The target is HypA, a metallochaperone from the bacterium Dethiobacter alkaliphilus; proteins of this family help deliver nickel to hydrogenase enzymes as they mature. The chain used here may be only one domain of it.

Target sequence: MHELSLISEVIEQVSRDACERGIEKVNSVTLTIGSLSHVQPDSLQFCFDLAKQQTILHDAALEIIKKEGNQLEIVEYEGEQAHGEHSC

The binder is a nanobody, a single antibody domain of 119 residues that usually grips its target with three loops.

Starting binder sequence: QVQLVESGGGLVQPGGSLRLSCAASGSISDLVLIGWYRQAPGEQRESVASMLGDIGPIYADSVKGRFTISRDNAKNTVALQMNSLKPEDTAVYYCHAIDLVDDEPVDYWGQGTQVTVSS

In silico complex, binder last:
């Protein structure tokens, strides 16, 4: 499943970066996908909603922006700082 | 397109173990999700354990540490090893799968297998 693999990588990268920054809960993720990529936005959204469970992204909304080209990029994410100690 | 058949249910004493198996008519390696739900009398069906592609297993809090989901892609089966069973685990257990068919999610359900935990 191509979209599931892409989303898994997105969640992993966001989780790693968020942990390093002391962010314990992610509220949103914004992606761009290339218009030539053949990646289906609805399939990405469905896979995200399944894969985010039991992660710090469990309440996050996914925003998908189409751009020319064939790349998938994480534009930004927003989250809430940890309360107290955190560990990666 | 996918048919799911459960087996392995039965009657067991508290603290006992059971192993449920779900046989799929098609390849399970292509599914978005495969796993187990349960429904006790008078309650809503709840997720117990699932496997989501290559992402690790997801468990309900009430079964973590006691239940283990595993799959055998060569045999197209998924199993639920249930240890340290409690009366609260009494339910009909359903095999469940999700596939994307033409980019539309489709749910598949087995017929269910009864698990009864009683003294």

Every structure and every effect on binding described here is computed by a structure prediction model, and none was measured in a laboratory. Residues are counted straight along each chain, not by an antibody numbering scheme. In the starting design, the first loop is rich in greasy residues (Leu31, Val32, Leu33, Ile34), the second carries Leu52, Ile55 and Ile58, and the third mixes greasy Ile98 and Leu100 with several acids. How it sits is an open question: the model does not settle on a placement it trusts, so no contact can be assigned to any residue. Each step below changes one or two residues of the reference, the best design so far.

The first step makes two changes, Ile34 to Val in the first loop and Asp103 to Tyr in the third. The first trims a greasy side chain slightly; the second replaces a negative charge with a large aromatic ring. Neither old residue has a dependable contact. Computed binding goes down, and the starting design stays the reference. The placement is still uncertain, so the contacts cannot say which change is responsible.

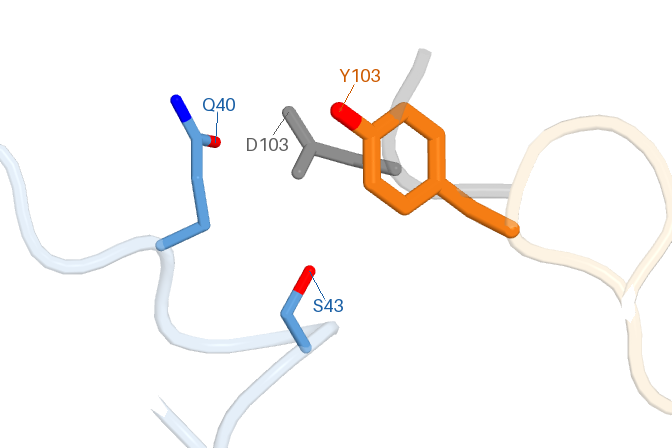
Asp103 to Tyr, with the old side chain in gray, the new one in orange and the target's Gln40 and Ser43 in blue. Each close-up shows one of several predicted models, with close polar atoms joined by dashes; the text counts only contacts that most of the models share.

Next come two changes in the second loop: Leu52 to Arg, which puts a positive charge where a greasy side chain was, and Ile58 to Leu, which keeps the grease but alters its shape. The old residues again have no trusted partners. With both in place, computed binding drops, and the reference is unchanged. The charge at 52 is the more drastic swap, but without a reliable pose that is no proof of blame.

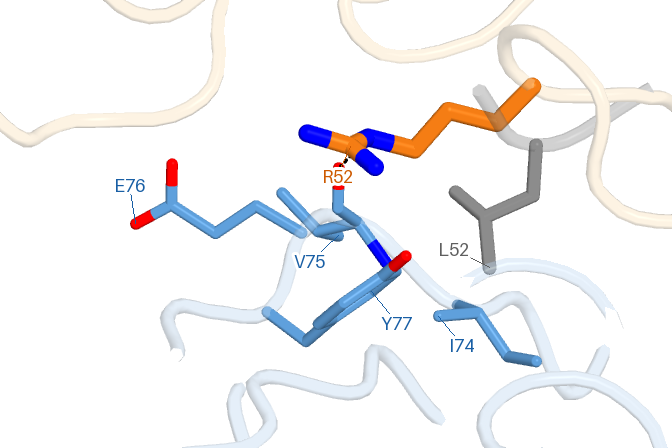
Leu52 to Arg, with the old binder laid onto the new pose and the target's Ile74, Val75, Glu76 and Tyr77 drawn.

The third step stays with greasy residues: Val32 to Leu in the first loop makes a side chain larger, and Ile58 to Val in the second makes one smaller. What either old residue touches is still unknown. The result is lower computed binding, so neither change is kept. The model offers no dependable contacts to explain it.

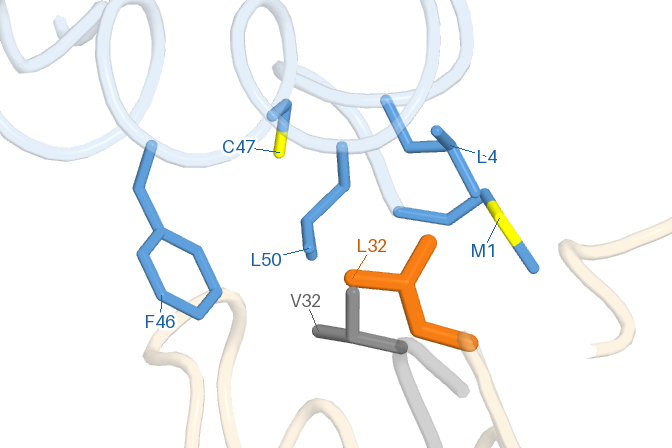
Val32 to Leu, with the target's Met1, Leu4, Phe46, Cys47 and Leu50 drawn.

Ile58 to Leu returns in the fourth step, now alongside Leu100 to Lys in the third loop, which exchanges a greasy side chain for a long, positively charged one. Neither position has an assigned contact beforehand. Computed binding goes down again, and the reference holds. Lysine gives up the greasy character of Leu100, a possible cost, but the two changes cannot be separated here.

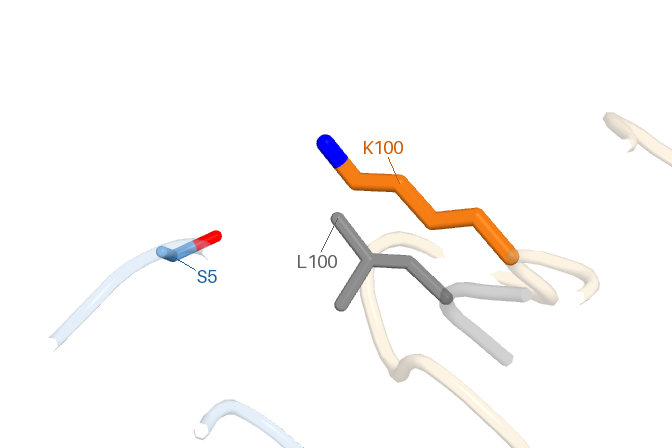
Leu100 to Lys, with the old binder laid onto the new pose and the target's Ser5 drawn.

Both changes in the fifth step fall in the third loop. Ile98 to Val shortens a greasy side chain, while Pro105 to Phe puts a bulky ring in place of a compact proline. As before, there are no old contacts to describe. This pair also lowers computed binding and is set aside. The pose remains unsettled, and the cause with it.

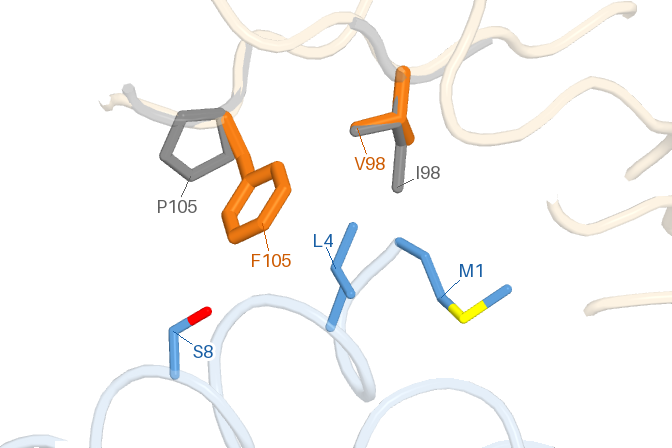
Pro105 to Phe and Ile98 to Val, with the old binder laid onto the new pose and the target's Met1, Leu4 and Ser8 drawn.

In the sixth step, Asp103 to Tyr is tried again, this time with Gly56 to Arg in the second loop. Glycine has no side chain to offer, and arginine brings a long, positively charged one. Neither old residue has a known partner. Computed binding goes up by a large margin, and both changes are carried into a new reference. The model now trusts its placement: the Arg56 side chain hydrogen-bonds to the backbone of the target's Ala51 and Gln53, while Tyr103 lies against Gln40 and its backbone bonds to Ser43. Arginine's reach and polarity probably help, but the pair was tested together, so the gain belongs to both.

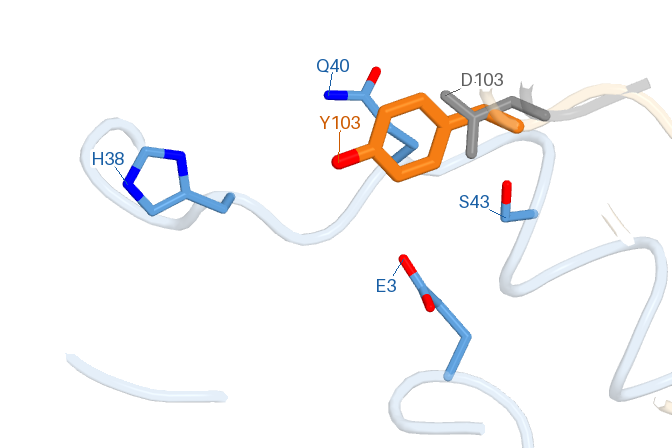
Asp103 to Tyr, with the target's Glu3, His38, Gln40 and Ser43 drawn.

The seventh step changes Arg56 to Pro and Ile98 to Thr. In the reference, Arg56 holds the backbone of Ala51 and Gln53, and Ile98 rests against the ring of the target's Phe46. Computed binding falls sharply, and the reference stays. The trusted placement disappears, leaving no new contacts to read. Proline cannot supply arginine's hydrogen bonds, and threonine is less greasy than isoleucine beside Phe46; either loss, or both, may matter.

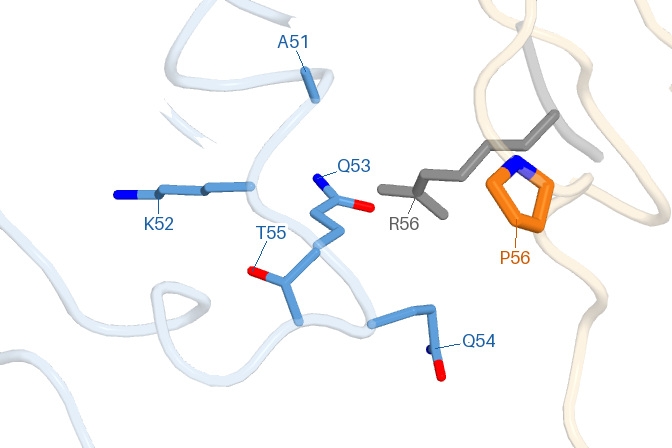
Arg56 to Pro, with the target's Ala51, Lys52, Gln53, Gln54 and Thr55 drawn.

Step eight pairs Leu31 to Phe in the first loop with Asp99 to Glu in the third. One makes a greasy side chain aromatic and the other lengthens an acid by one carbon. Neither old residue has a lasting contact with the target. Computed binding goes up, and the reference now includes both. Phe31 only grazes Met1, and Glu99 still touches nothing steadily. Nearby, Val32 gains a contact with Leu50 while Leu100 loses one with Met1. The direct contacts are too thin to explain the gain.

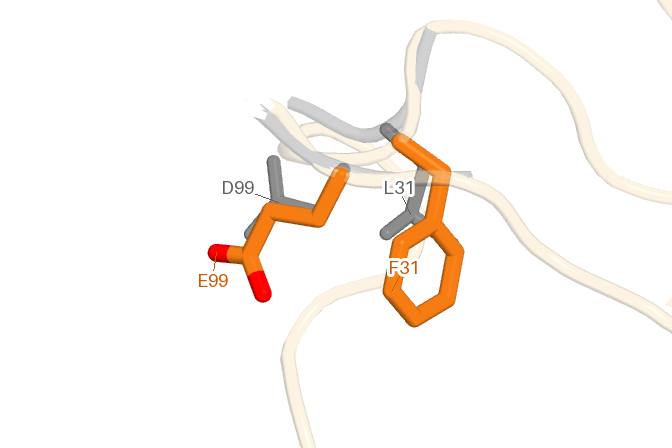
Leu31 to Phe and Asp99 to Glu, with no target residue close enough to be drawn.

Step nine tries Leu33 to Glu in the first loop and Tyr103 to Phe in the third. Leu33 sits against the target's Leu50; Tyr103 covers Gln40, with its backbone bonded to Ser43. Phenylalanine keeps the ring but drops tyrosine's hydroxyl, while glutamate brings a negative charge. Together they lower computed binding, and the reference is kept. The listed contacts of both residues are the same as before, so they don't account for the drop. A charge pressed against greasy Leu50 is a likely cost, though the missing hydroxyl can't be excluded.

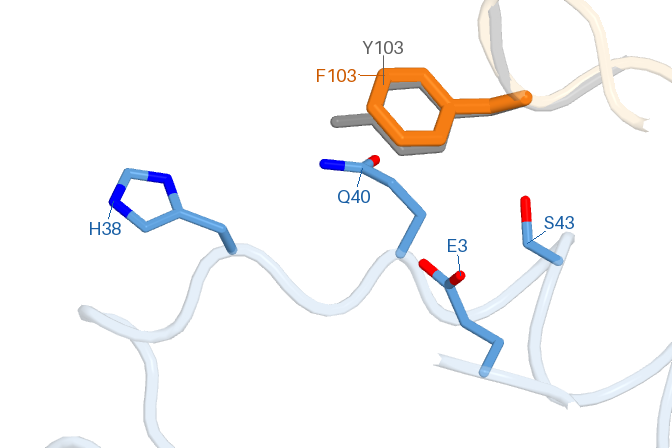
Tyr103 to Phe, with the target's Glu3, His38, Gln40 and Ser43 drawn.

A single change makes up step ten: Glu104 to Pro, in the third loop. Glu104 has no steady contact with the target, and proline takes away its negative charge. Computed binding goes up, and Pro104 joins the reference. The proline touches nothing steadily either, but its neighbors shift. Leu100 now lies against Ser43, Asp102 hydrogen-bonds to Gln40, and the backbone bond of Tyr103 moves from Ser43 to Gln40 as its packing on Gln40 is lost. Since this change stands alone, the gain is its own, perhaps through the stiffness proline gives the loop.

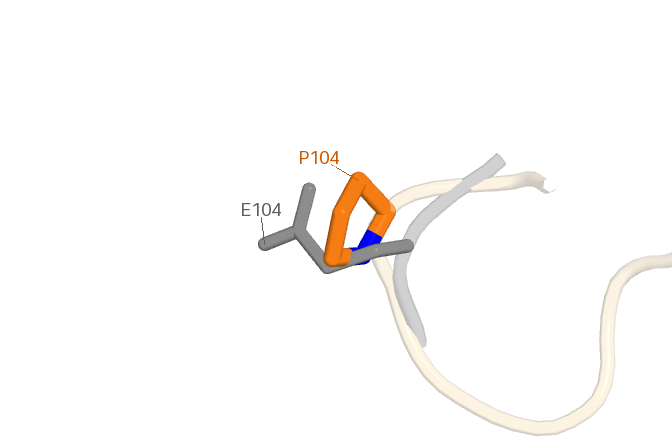
Glu104 to Pro, with no target residue close enough to be drawn.

Step eleven changes Phe31 to Ser and Arg56 to Lys. Phe31 merely grazes Met1, whereas Arg56 hydrogen-bonds to the backbone of Ala51 and Gln53. Lysine keeps the positive charge but has fewer groups able to form hydrogen bonds. Computed binding goes down steeply, so the reference keeps Phe31 and Arg56. The model loses its confident placement here too. Lysine may be a poor stand-in for arginine's bonding, but serine's loss of the greasy ring came at the same time.

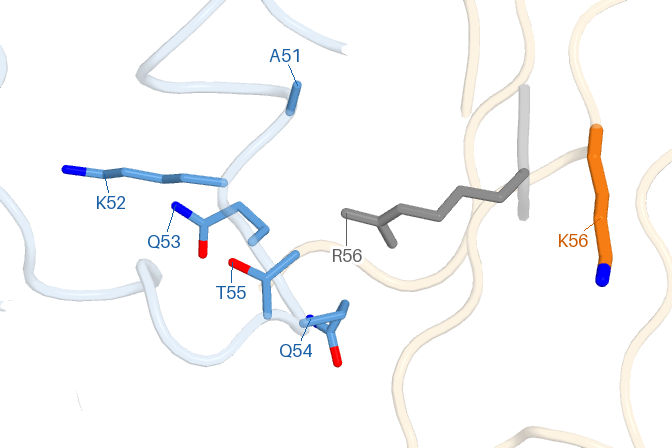
Arg56 to Lys, with the target's Ala51, Lys52, Gln53, Gln54 and Thr55 drawn.

Step twelve works in the second loop, with Leu52 to Trp and Tyr59 to His. Leu52 packs against Leu4, Leu50 and Ala51 of the target, and Tyr59 bonds to Gln54 through its backbone. The pair brings a large fall in computed binding, and neither change is adopted. His59 keeps the backbone bond, while Trp52 still meets Leu4 and Ala51 but loses Leu50. Tryptophan is probably too bulky to match leucine's fit, although His59 may contribute to the fall.

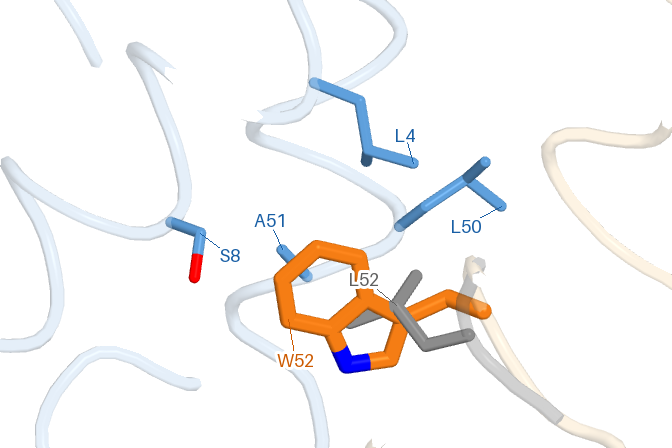
Leu52 to Trp, with the target's Leu4, Ser8, Leu50 and Ala51 drawn.

Ser29 to Trp is the only change in step thirteen. This first-loop serine just brushes Met1, and tryptophan offers far more greasy surface. Computed binding hardly moves, and the reference keeps Ser29. Trp29 also just brushes Met1, so the added bulk seems to find little to rest on.

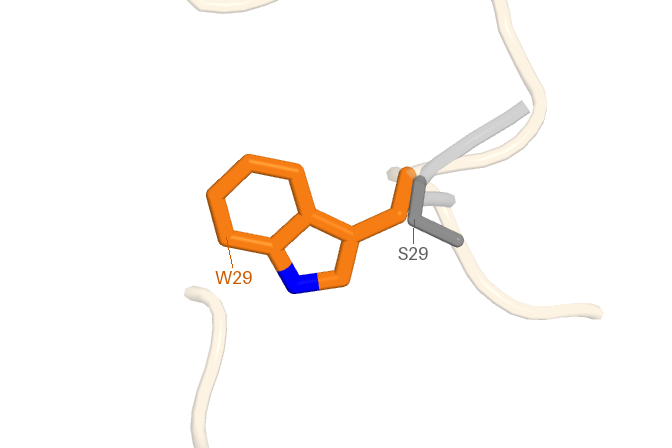
Ser29 to Trp, with no target residue close enough to be drawn.

Step fourteen returns to position 52 with one change, Leu52 to Met. The leucine touches Leu4, Leu50 and Ala51; methionine is also greasy, but longer and more flexible. Computed binding goes down, and Leu52 remains in the reference. Met52 keeps Leu50 and Ala51 but loses Leu4. Arg56 also gives up its bond to Ala51, while Ile55 gains a contact with Ser8. Leucine's more compact shape appears to suit this spot better.

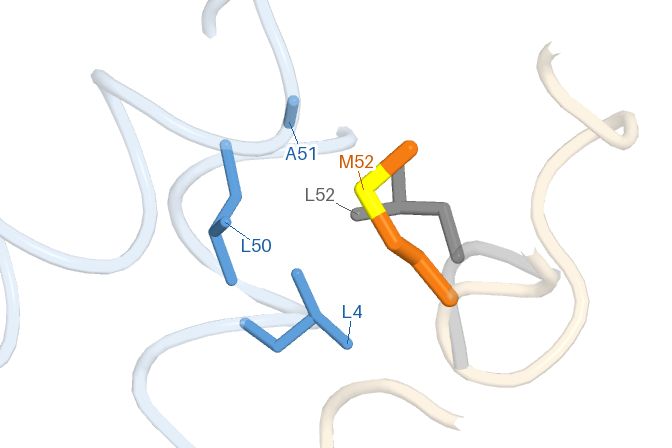
Leu52 to Met, with the target's Leu4, Leu50 and Ala51 drawn.

Two greasy swaps form step fifteen: Leu33 to Met in the first loop and Leu100 to Phe in the third. Leu33 rests on Leu50, and Leu100 on Ser43. Computed binding drops, leaving the reference as it was. Met33 still meets Leu50, and Phe100 even adds Cys47 to its contact with Ser43. But the hydrogen bonds to Gln40 from Asp102 and from the backbone of Tyr103 vanish. The larger ring may disturb its neighbors in the loop, though the methionine could share the blame.

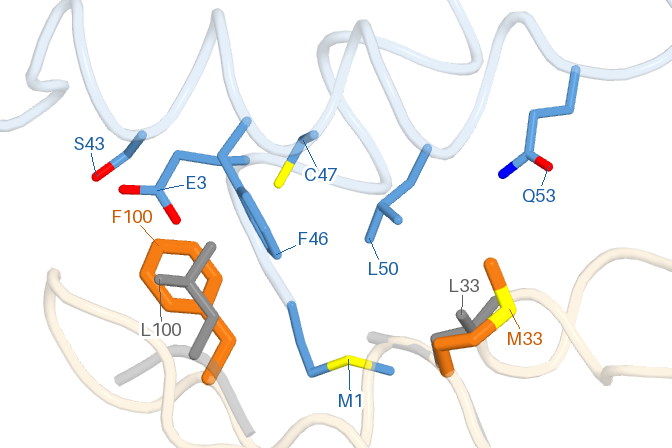
Leu100 to Phe and Leu33 to Met, with the target's Met1, Glu3, Ser43, Phe46, Cys47, Leu50 and Gln53 drawn.

Step sixteen combines Ser29 to Leu with Asp102 to Ser. Ser29 brushes Met1, and Asp102 hydrogen-bonds to Gln40. Serine is still polar, but smaller and uncharged. Computed binding stays about level, and the reference is not replaced. Leu29 makes the same faint contact with Met1, and Ser102 has only light contact with Gln40 and Ser43. The bond from Asp102 may therefore be worth little in the model, unless Leu29 offsets its loss.

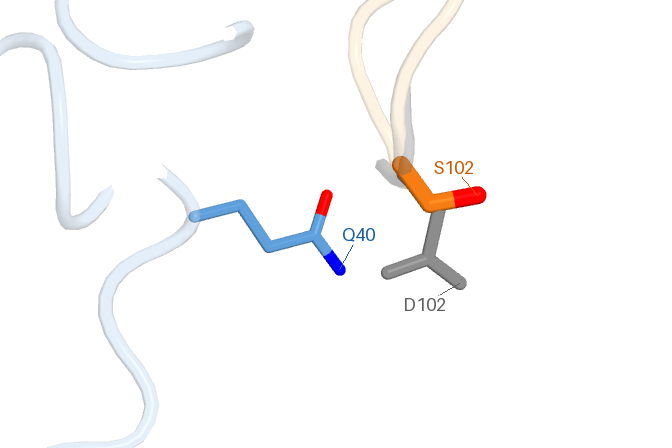
Asp102 to Ser, with the target's Gln40 drawn.

In step seventeen, Ile58 to Val trims a second-loop side chain that packs on Gln53 and Gln54, and Tyr103 to Leu removes an aromatic ring that packs on Asp42. The backbone of Tyr103 also bonds to Gln40. The two changes bring computed binding down and are not carried forward. Val58 keeps both glutamines and Leu103 keeps Asp42, but the hydrogen bonds to Gln40 from position 103 and from Asp102 are gone. Losing those polar links is a plausible reason, with the smaller Val58 a possible contributor.

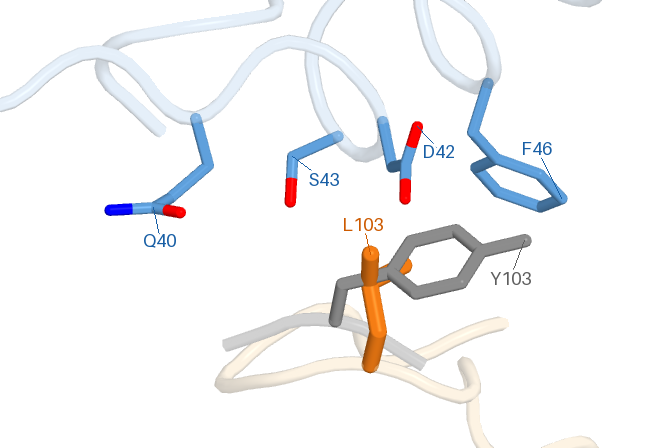
Tyr103 to Leu, with the target's Gln40, Asp42, Ser43 and Phe46 drawn.

Step eighteen changes Pro57 to Asn in the second loop and Asp107 to His in the third. Neither old residue has a steady contact with the target. Computed binding is nearly unchanged, and the reference stands. Asn57 and His107 make no steady contact either, though Ile55 gains one with Ser8. Positions this detached would be expected to have little direct influence.

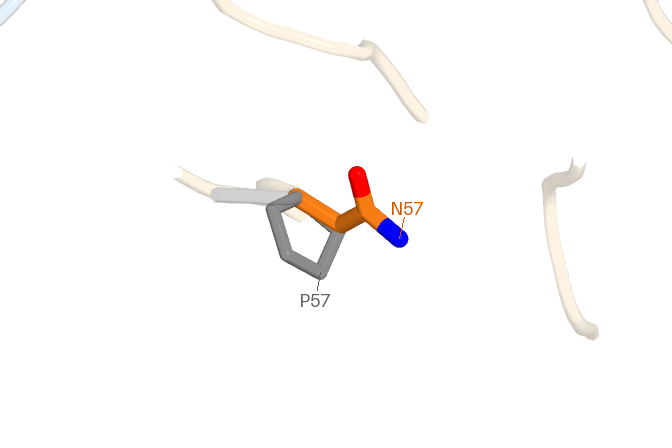
Pro57 to Asn, with no target residue close enough to be drawn.

The best design overall is therefore the reference set at step ten. It differs from the start by Phe31, Arg56, Glu99, Tyr103 and Pro104, and its computed binding is far above where it began.

Final binder sequence: QVQLVESGGGLVQPGGSLRLSCAASGSISDFVLIGWYRQAPGEQRESVASMLGDIRPIYADSVKGRFTISRDNAKNTVALQMNSLKPEDTAVYYCHAIELVDYPPVDYWGQGTQVTVSS

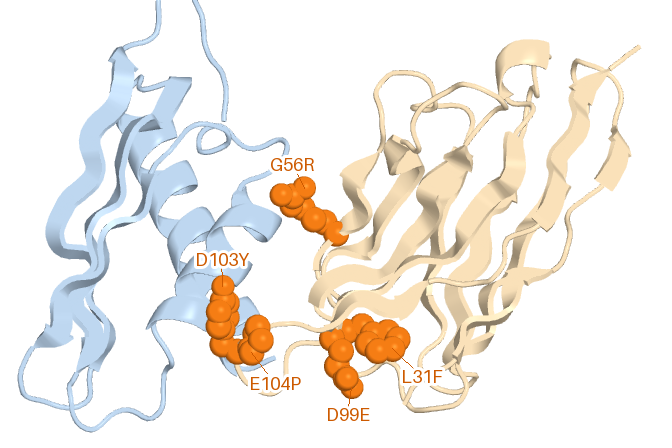
The whole final complex, with the target in pale blue, the binder in pale orange and the side chains that differ from the start as orange spheres.

What does this target want from a binder? The predictions favor a greasy center with polar contacts around it. The target offers Leu4, Phe46, Leu50 and Ala51, and the binder meets them with Val32, Leu33, Leu52, Ile55, Ile98 and Pro105. Position 52 gives the clearest lesson: leucine is favored, since methionine alone lowers computed binding, and arginine and tryptophan do no better in paired steps. At 33, leucine also looks best, but glutamate and methionine were each tested with a partner.

Around that center, the predictions favor a side chain at 56 that can hydrogen-bond to the backbone of Ala51 and Gln53. Arginine does this, and both proline and lysine coincide with a lost placement, though never as lone changes. Ile58 covers Gln53 and Gln54, and no step that replaces it helps. At 103, tyrosine is favored over phenylalanine and leucine, again with some doubt because of their partners. Leucine at 100 beats lysine and phenylalanine under the same caution.

Residues outside the contact surface can still count: Pro104 raises computed binding by itself without steadily touching the target. By contrast, extra bulk at 29 brings nothing. The predictions advise against placing charge or excess bulk in the greasy center, and against giving up the polar links to Ala51, Gln53 and Gln40 lightly, even though the bond from Asp102 alone may be dispensable.